# Designing a nanobody against a Bacillus PemK/MazF toxin

The target is a type II toxin-antitoxin system PemK/MazF family toxin from Bacillus.

Target sequence: MAKFNQNRSFFRGEVYFVNFPREPKLGKESSRIMEGPHRAVVLFDSTFPRKTVVVLPITSLYSDKNTTKDTISSDVILKRLEYTNLNGNDAIYNNTITRDSFIKVDQIRSVSRNYLERHVGKILEKDMVKVDLQLINVLSLQETIEEIIEQRVEERLLEIVEQQEIENNQD

Starting nanobody, numbered sequentially along the chain: QVQLAESGGGLVQPGGSLRLSCSASGGTDSIGIMGWYRQAPGKQRELVASINLYDDGSTNYADSVKGRFTISRDNVEKRVYLEMNNLKPEDTAVYYCNALSDYREYWGQGTQVTVSS

Backbone model:
């Protein structure tokens, strides 16, 4: 599995182990950036000759002492019971996570595709929809999307009015 | 460093039974899934069975072993067992214990299972 990292195909929503590089120390404070090995979900399909991939890290909802970790509003919760005992084509989702976990949507990372180690599984489509919504929030895209929609509506309305004026003047 | 210790392989006749055992030691706190893969001569290594160590013991089995093999766990000691019944010549393979943690995958050294008259 890991032996052909440079040439392997991968698809949006698949989960791999990724060993994230250690961040330089930033003074006295922890950066809270996830480092070291974690599960991570891939955000786009492989294309050649592209050598990078964008991923979101995944972590367990529980600490080593079995206490629940704090989450933030952009985190997407994954429920273990939805990732087991699936049959047929859905078996790819089985065991993607071992216990309740969350995707850190705010920690978008671009890494070399060689960092994709073992393929672990895949995120359910309904959870990827939640990831998409949180990407819009994290990247502050709501207003841009609304403006594009408003411009398209205004352009369409103007086209309708111009067509009616042409038809009226042909009389 | 996680270490996996396997036992229970051997020679058995068709229709017979074997029980494999695997225990994990070393930094095992984050091991969430244990199980067994097998590799027959000339074939790729394939999943046989796995069991989750965190939840109520949810399992997965290869289609070729469903109804004949049963995986179980000891919740206290990070140990799993594979009961193999109604063994067939096509079950002949090296069986490897496998553990999947939050961070990486671990493998045992393998134990030979031979099903032959």
């Amino acid at each position: 599995m890991a032996k052909f990292n440079q040439n392997r195909s991968f698809f949006r929503g698949e989960v791999y182990f990724v060993n994230f590089p250690r961040e330089p120390k930033l003074g006295k404070e922890s950066s809270r950036i996830m480092e070291g090995p974690h599960r991570a979900v891939v955000l786009f399909d492989s294309t050649f000759p592209r050598k990078t991939v964008v991923v979101l890290p995944i972590t367990s909802l529980y600490s080593d002492k079995n206490t629940t970790k704090d989450t933030i509003s952009s985190d997407v919760i994954l429920k273990r019971l939805e990732y087991t005992n699936l049959n047929g084509n859905d078996a790819i989702y089985n065991n993607t996570i071992t216990r309740d976990s969350f995707i850190k949507v705010d920690q978008i990372r671009s890494v070399s595709r060689n960092y994709l180690e073992r393929h672990v599984g895949k995120i359910l489509e309904k959870d990827m929809v939640k990831v998409d919504l949180q990407l819009i929030n994290v990247l502050s895209l709501q207003e841009t999307i609304e403006e594009i929609i408003e411009q398209r509506v205004e352009e369409r309305l103007l086209e309708i009015v111009e067509q009616q004026e042409i038809e009226n003047n042909q009389d | 460093q996680v270490q996996l210790a396997e036992s229970g392989g051997g020679l058995v006749q068709p229709g017979g039974s074997l029980r494999l055992s695997c225990s994990a030691s070393g930094g095992t706190d984050s091991i969430g899934i244990m199980g067994w893969y097998r590799q027959a001569p000339g074939k790729q290594r394939e999943l046989v069975a796995s069991i989750n160590l965190y939840d109520d013991g949810s399992t997965n089995y290869a289609d070729s072993v469903k109804g004949r093999f049963t995986i179980s766990r000891d919740n206290v000691e990070k140990r799993v067992y594979l009961e193999m019944n109604n063994l067939k010549p096509e079950d002949t393979a090296v069986y490897y214990c496998n553990a999947l943690s939050d961070y990486r995958e671990y493998w045992g050294q393998g134990t030979q299972v031979t099903v032959s008259s």

All structures and binding changes here are computed predictions, not experimental observations.

## CDR3 and the patch around the target's Thr98

Q: The starting nanobody is the first reference. Determine whether mutating its Ser101 to Phe and Tyr103 to Ser retains, exceeds or falls short of its predicted binding.

A: It falls far short. In the reference, these CDR3 residues hold adjacent target sites: the Ser101 backbone hydrogen-bonds to Arg39, and Tyr103 rests on Pro37. The variant has no reliable placement. A bulky Phe might disturb the backbone bond, but the two mutations cannot be judged separately here.

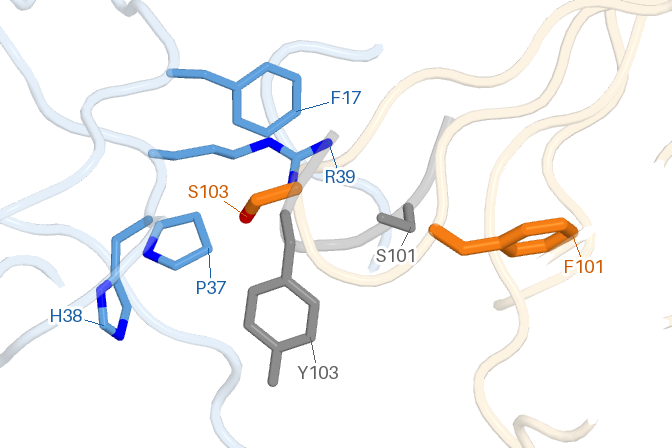
Ser101 to Phe and Tyr103 to Ser, overlaid on the reference pose near the target's Pro37 and Arg39, with old side chains gray, new ones orange and target residues blue. The close-ups each come from a single predicted structure, whose polar contacts are dashed; a bond that most other predictions lack is treated as absent in the text.

Q: With Ile33 to Gln in CDR1 and Tyr54 to Lys in CDR2, can the design out-bind the reference in the model?

A: No, it falls far short. Ile33 lies against the target's Asn95 and Thr98, and Tyr54 against its Thr98 and Arg99. The new complex is too uncertain to read, but polar replacements plausibly weaken this packing, and Lys brings positive charge near Arg99.

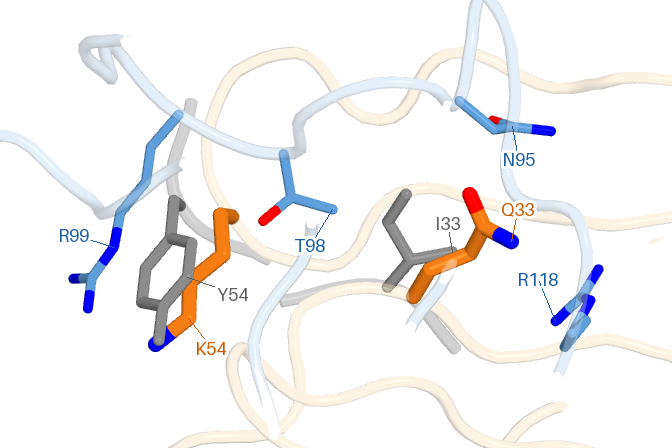
Ile33 to Gln and Tyr54 to Lys, with the target's Asn95, Thr98 and Arg99.

Q: Do Tyr54 to Leu and Tyr103 to Phe make the nanobody a weaker predicted binder?

A: Yes, weaker, and its docking is uncertain. Leu is hydrophobic but lacks the flat ring that Tyr54 lays on the target's Thr98 and Arg99. Phe keeps the ring that met the target's Pro37 and drops only a hydroxyl. Leu seems the larger change, though neither is tested alone.

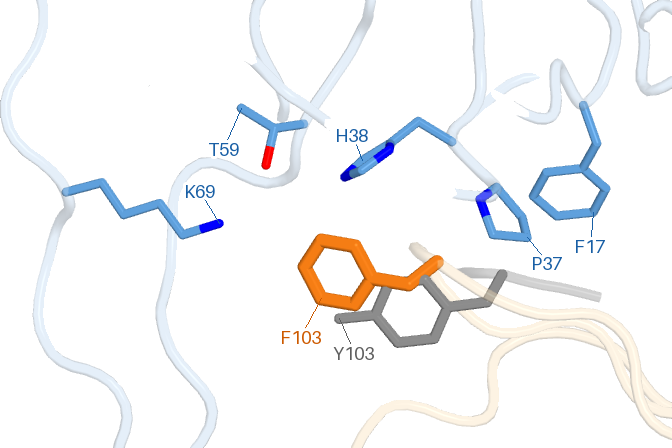
Tyr103 to Phe, with the target's Phe17, Pro37 and His38.

## CDR3 beside the target's Phe17 and Pro37

Q: Do Tyr103 to Asp and Arg104 to Gly leave predicted binding intact?

A: No, they impair it severely. Tyr103 covers the target's Pro37, while Arg104 only grazes its Phe17. No dependable pose emerges. Asp may be unwelcome beside these nonpolar residues, or Gly may loosen the loop.

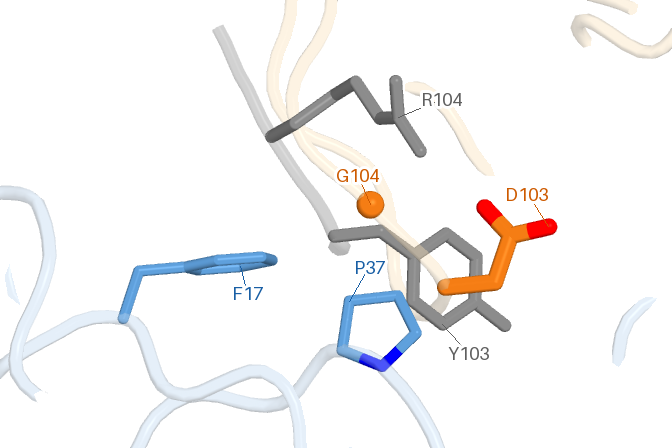
Tyr103 to Asp and Arg104 to Gly, with the target's Phe17 and Pro37.

Q: Determine how the design with Leu100 to Gln and Arg104 to Asn compares with the reference in predicted binding.

A: It exceeds it and becomes the new reference. Leu100 packed against the target's Phe17, whereas Gln100 hydrogen-bonds to its Arg39. Asn104 settles on the target's Pro37, replacing Arg104's glancing contact with Phe17. Elsewhere, the nanobody's Asn60 gains a hydrogen bond to the target's Asn95, and Asp102 gains one to Thr98 while packing against Ser60.

An amide oxygen is a good partner for arginine, and shedding a positive charge may help on this arginine-rich surface. The credit belongs to the pair of mutations.

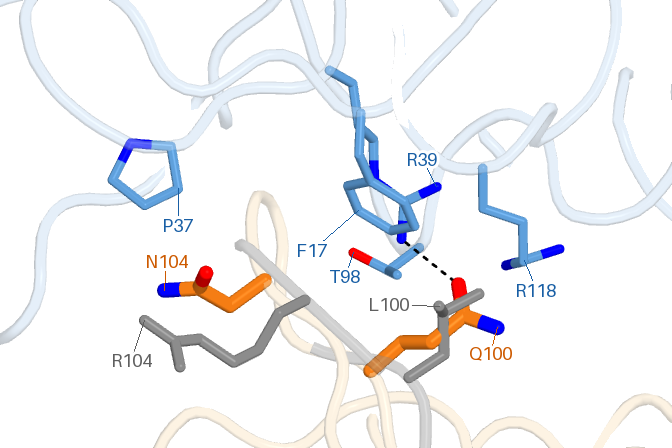
Leu100 to Gln and Arg104 to Asn, with the target's Phe17, Pro37 and Arg39.

## The polar contacts of CDR2 and CDR3

Q: Is a design with Asn52 to Tyr and Asp102 to Ile expected to out-bind this reference?

A: No, it falls well behind and finds no settled position. Asn52, in CDR2, sits against the target's Arg80 and hydrogen-bonds to the Thr98 backbone. Asp102, in CDR3, forms a salt bridge with the target's Arg99, hydrogen bonds to Ser60 and Thr98, and a backbone bond to Arg39. Ile has no polar side chain to serve this network, and Tyr may be too large for Asn52's place.

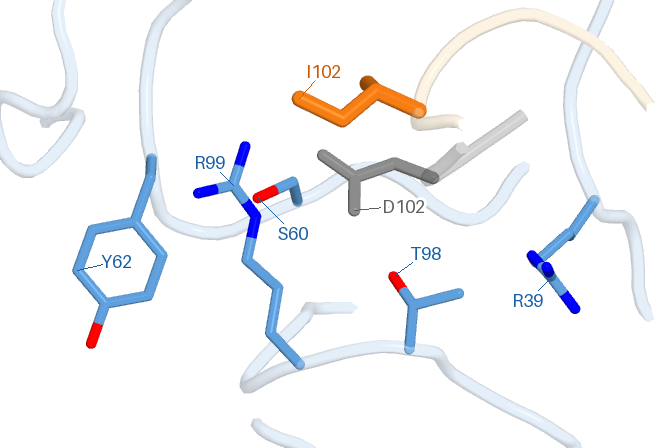
Asp102 to Ile, overlaid on the reference pose by the target's Arg39, Ser60, Thr98 and Arg99.

Q: Do Ser58 to Gly and Asp102 to Ser weaken predicted binding?

A: Yes, greatly. Gly removes the CDR2 hydroxyl at position 58, which hydrogen-bonds to the target's Arg80 and Thr84. Ser102 remains polar but cannot form a salt bridge with the target's Arg99. The model cannot place this variant with confidence, which hints that polarity alone may not replace Asp's charge.

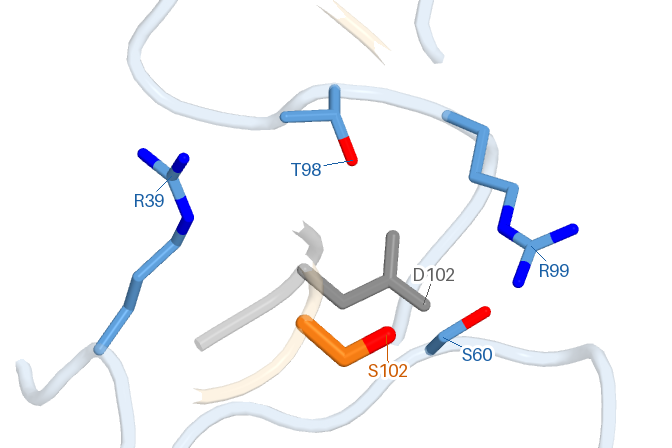
Asp102 to Ser, overlaid on the reference pose by the target's Arg39, Ser60, Thr98 and Arg99.

Q: Does predicted binding survive Ser50 to Gly and Asn52 to Lys, both in CDR2?

A: No, it suffers badly, and the pose is unresolved. Gly lacks the hydroxyl that Ser50 offers the target's Asn95. Lys replaces the short amide bonded to the target's Thr98 backbone with a long cation, which its Arg80 probably repels.

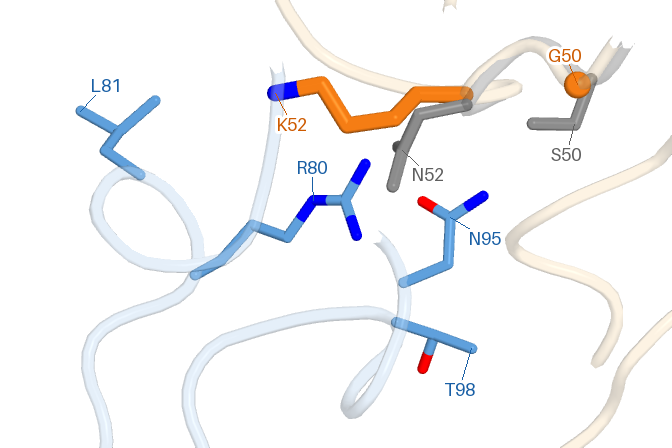
Ser50 to Gly and Asn52 to Lys, overlaid on the reference pose by the target's Arg80, Asn95 and Thr98.

Q: Determine whether Ile33 to Thr with Gln100 to Tyr retains, exceeds or falls short of the reference's predicted binding.

A: It falls far short. Thr keeps Ile's branching but offers less nonpolar surface to the target's Asn95 and Thr98. Tyr can hydrogen-bond, yet its rigid ring may not meet the target's Arg39 as Gln100 does. Without a trustworthy pose, both explanations are inferences.

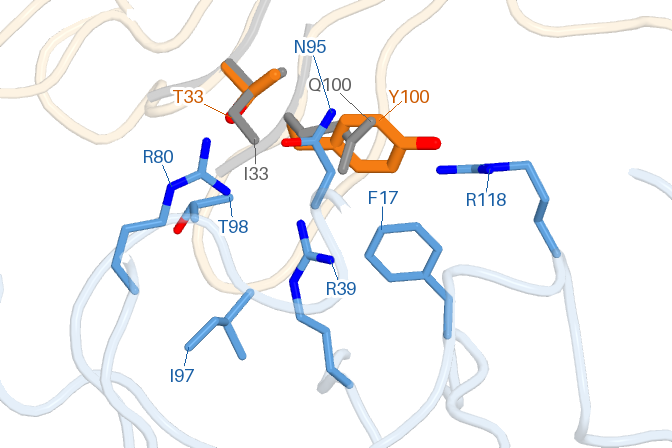
Ile33 to Thr and Gln100 to Tyr, overlaid on the reference pose by the target's Arg39, Asn95 and Thr98.

Q: Can Asn52 to Tyr with Gln100 to His beat the reference in the model?

A: No, it ranks far below, with no clear binding mode. Both amides are lost, one bonded to the target's Thr98 backbone and the other to its Arg39. Tyr52 has now appeared in two poor designs, consistent with crowding beside the target's Arg80, although His100 could also contribute.

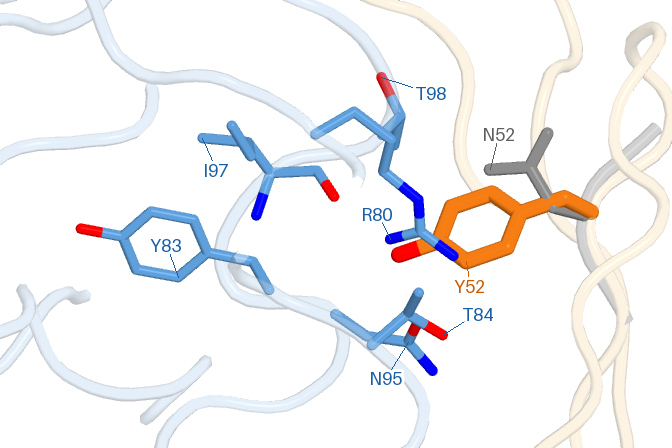
Asn52 to Tyr, overlaid on the reference pose by the target's Arg80, Asn95 and Thr98.

## CDR3 along the target's Arg39 and Arg99

Q: Do Ser101 to Gly and Tyr103 to Ser make this a weaker predicted binder?

A: No, a stronger one, and it takes over as the reference. Gly101 keeps the hydrogen bond to the target's Arg39, since that bond uses the backbone. Tyr103 packed on the target's Pro37 and His38, while Ser103 only brushes these and Phe17. Asp102 loses its packing on the target's Arg99 but keeps the salt bridge.

These contacts do not explain the gain; perhaps smaller residues let the loop sit with less strain. Ser103 also appeared in the first design, which casts suspicion on Phe101 there, although positions 100 and 104 have changed since.

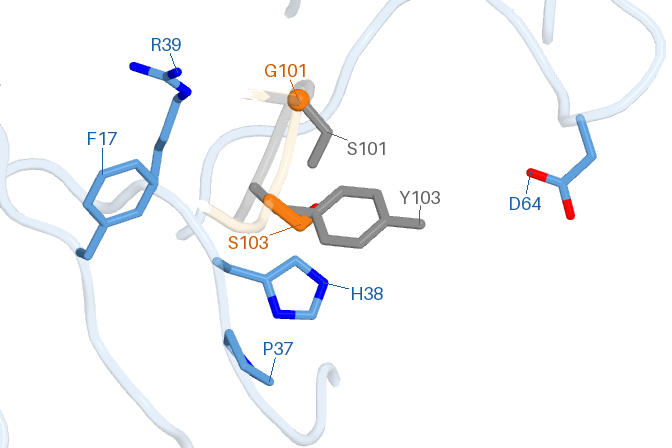
Ser101 to Gly and Tyr103 to Ser, with the target's Phe17, Pro37, His38 and Arg39.

Q: Do Tyr54 to Asp and Ser103 to His leave the reference's predicted binding intact?

A: No, they impair it sharply, and the docking is unreliable. Asp might pair with the target's Arg99, but it gives up the ring that covers Thr98 and Arg99. His restores bulk near the target's Pro37, where Tyr was tolerated, so Asp54 is the likelier cause.

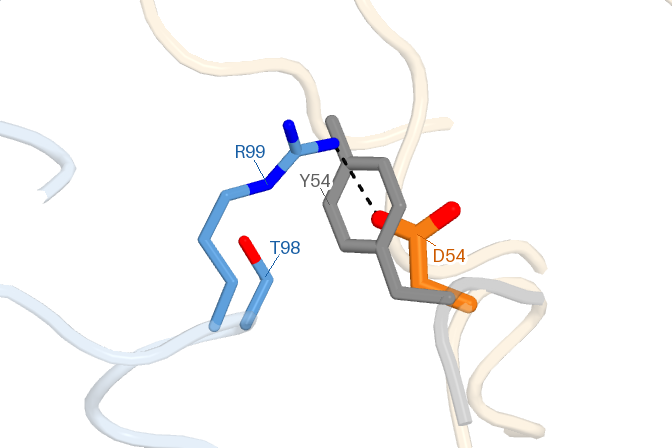
Tyr54 to Asp, with the target's Thr98 and Arg99.

Q: Determine where Gly101 to Gln with Asp102 to Phe stands against the reference in predicted binding.

A: It stands far below. Both backbones bond to the target's Arg39 in the reference, and larger side chains may displace them. Phe also forfeits the salt bridge to the target's Arg99 and the polar links to Ser60 and Thr98. No credible pose is available to separate these effects.

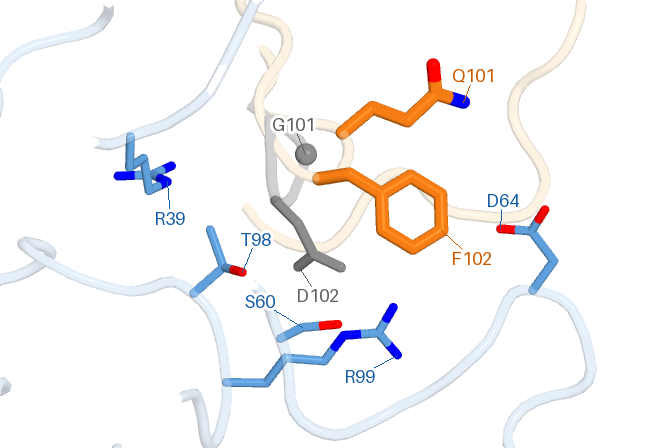
Gly101 to Gln and Asp102 to Phe, overlaid on the reference pose by the target's Arg39, Ser60, Thr98 and Arg99.

Q: Can a design with Ile33 to Gly and Asp102 to Tyr out-bind the reference in the model?

A: No, it falls far short, and its placement stays uncertain. Gly leaves no side chain to pack on the target's Asn95 and Thr98. Tyr offers a hydroxyl but no charge for the target's Arg99, and is probably too long to copy Asp's hydrogen bonds.

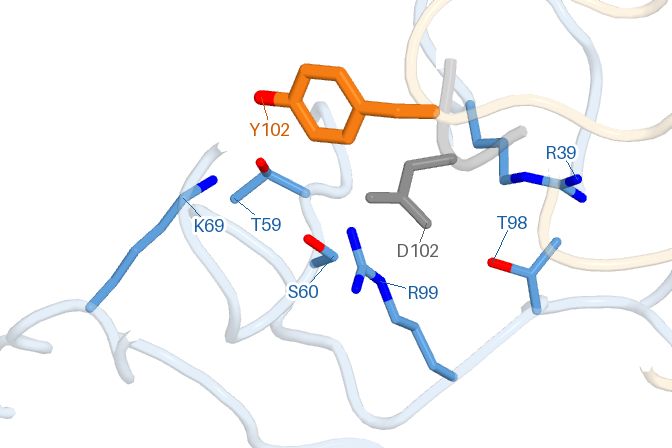
Ile33 to Gly and Asp102 to Tyr are this design's mutations, with Tyr102 overlaid on the reference pose by the target's Arg39, Ser60, Thr98 and Arg99.

## CDR2 against the target's Arg80

Q: Do Asn52 to Ala and Ser58 to Gly weaken predicted binding?

A: Yes, they weaken it. Ala52 loses the bond to the target's Thr98 backbone and only skims Arg80 and Asn95. Gly58 loses the bond to the target's Arg80 and lightly touches Thr84, Asn85 and Asn95. The nanobody's framework Asn60 also loses hydrogen bonds to the target's Thr84, Asn94 and Asn85 backbone.

Gln100 gains a bond to the target's Arg118, and Asp102 packs on its Arg99 again, but these apparently do not compensate. The small polar CDR2 residues seem to help position the neighbouring framework too.

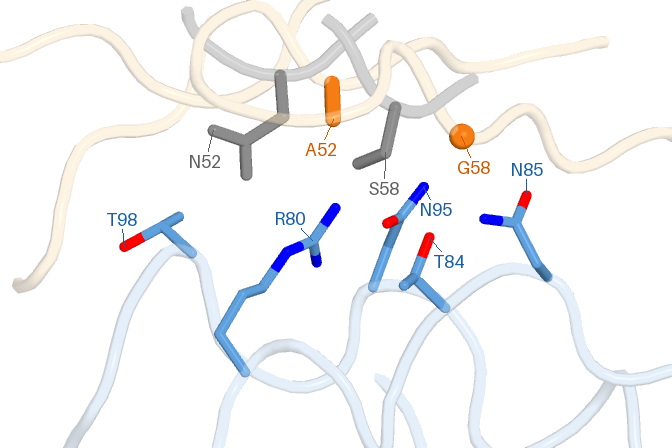
Asn52 to Ala and Ser58 to Gly, with the target's Arg80, Thr84, Asn85, Asn95 and Thr98.

## The whole interface

The best design carries Leu100 to Gln, Ser101 to Gly, Tyr103 to Ser and Arg104 to Asn. It is predicted to bind far better than the starting nanobody, with a confidently modelled interface.

Final sequence: QVQLAESGGGLVQPGGSLRLSCSASGGTDSIGIMGWYRQAPGKQRELVASINLYDDGSTNYADSVKGRFTISRDNVEKRVYLEMNNLKPEDTAVYYCNAQGDSNEYWGQGTQVTVSS

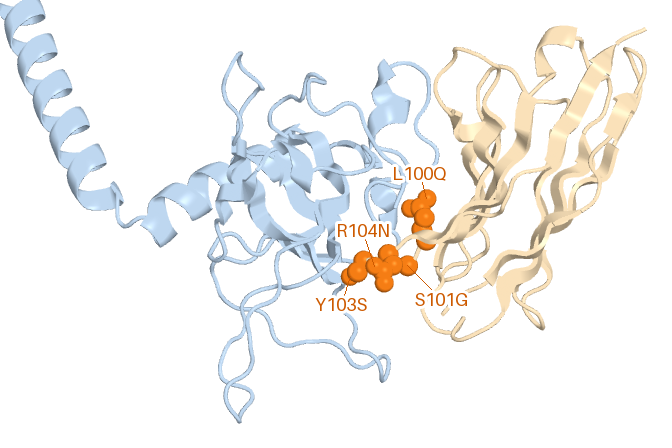
The final complex, with the target pale blue, the nanobody pale orange and the mutated side chains as orange spheres.

The predictions favor a compact, polar CDR3 against this arginine-rich surface. Gln100 and the backbones of Gly101 and Asp102 engage the target's Arg39, while Asp102's short acidic side chain serves Ser60, Thr98 and Arg99. Position 103 can be small, with Asn104 resting on the target's Pro37.

In CDR1 and CDR2, they favor hydrophobic Ile33 and aromatic Tyr54 around the target's Thr98, and small hydrogen-bonding residues at 50, 52 and 58 facing its Asn95, Thr98 and Arg80. Other contacts were never mutated, so their importance is untested: Asp55 pairs with the target's Arg80, Asn60 and Lys66 bond to its loop from Thr84 to Asn95, and Tyr37, Glu105 and Trp107 meet its Arg118.

The predictions disfavor bulk at 52 and 101, rings at 100, Lys near the target's arginines, and giving up Ile33, Tyr54 or the charge of Asp102. Because every design changed two residues, these preferences are inferred from pairs.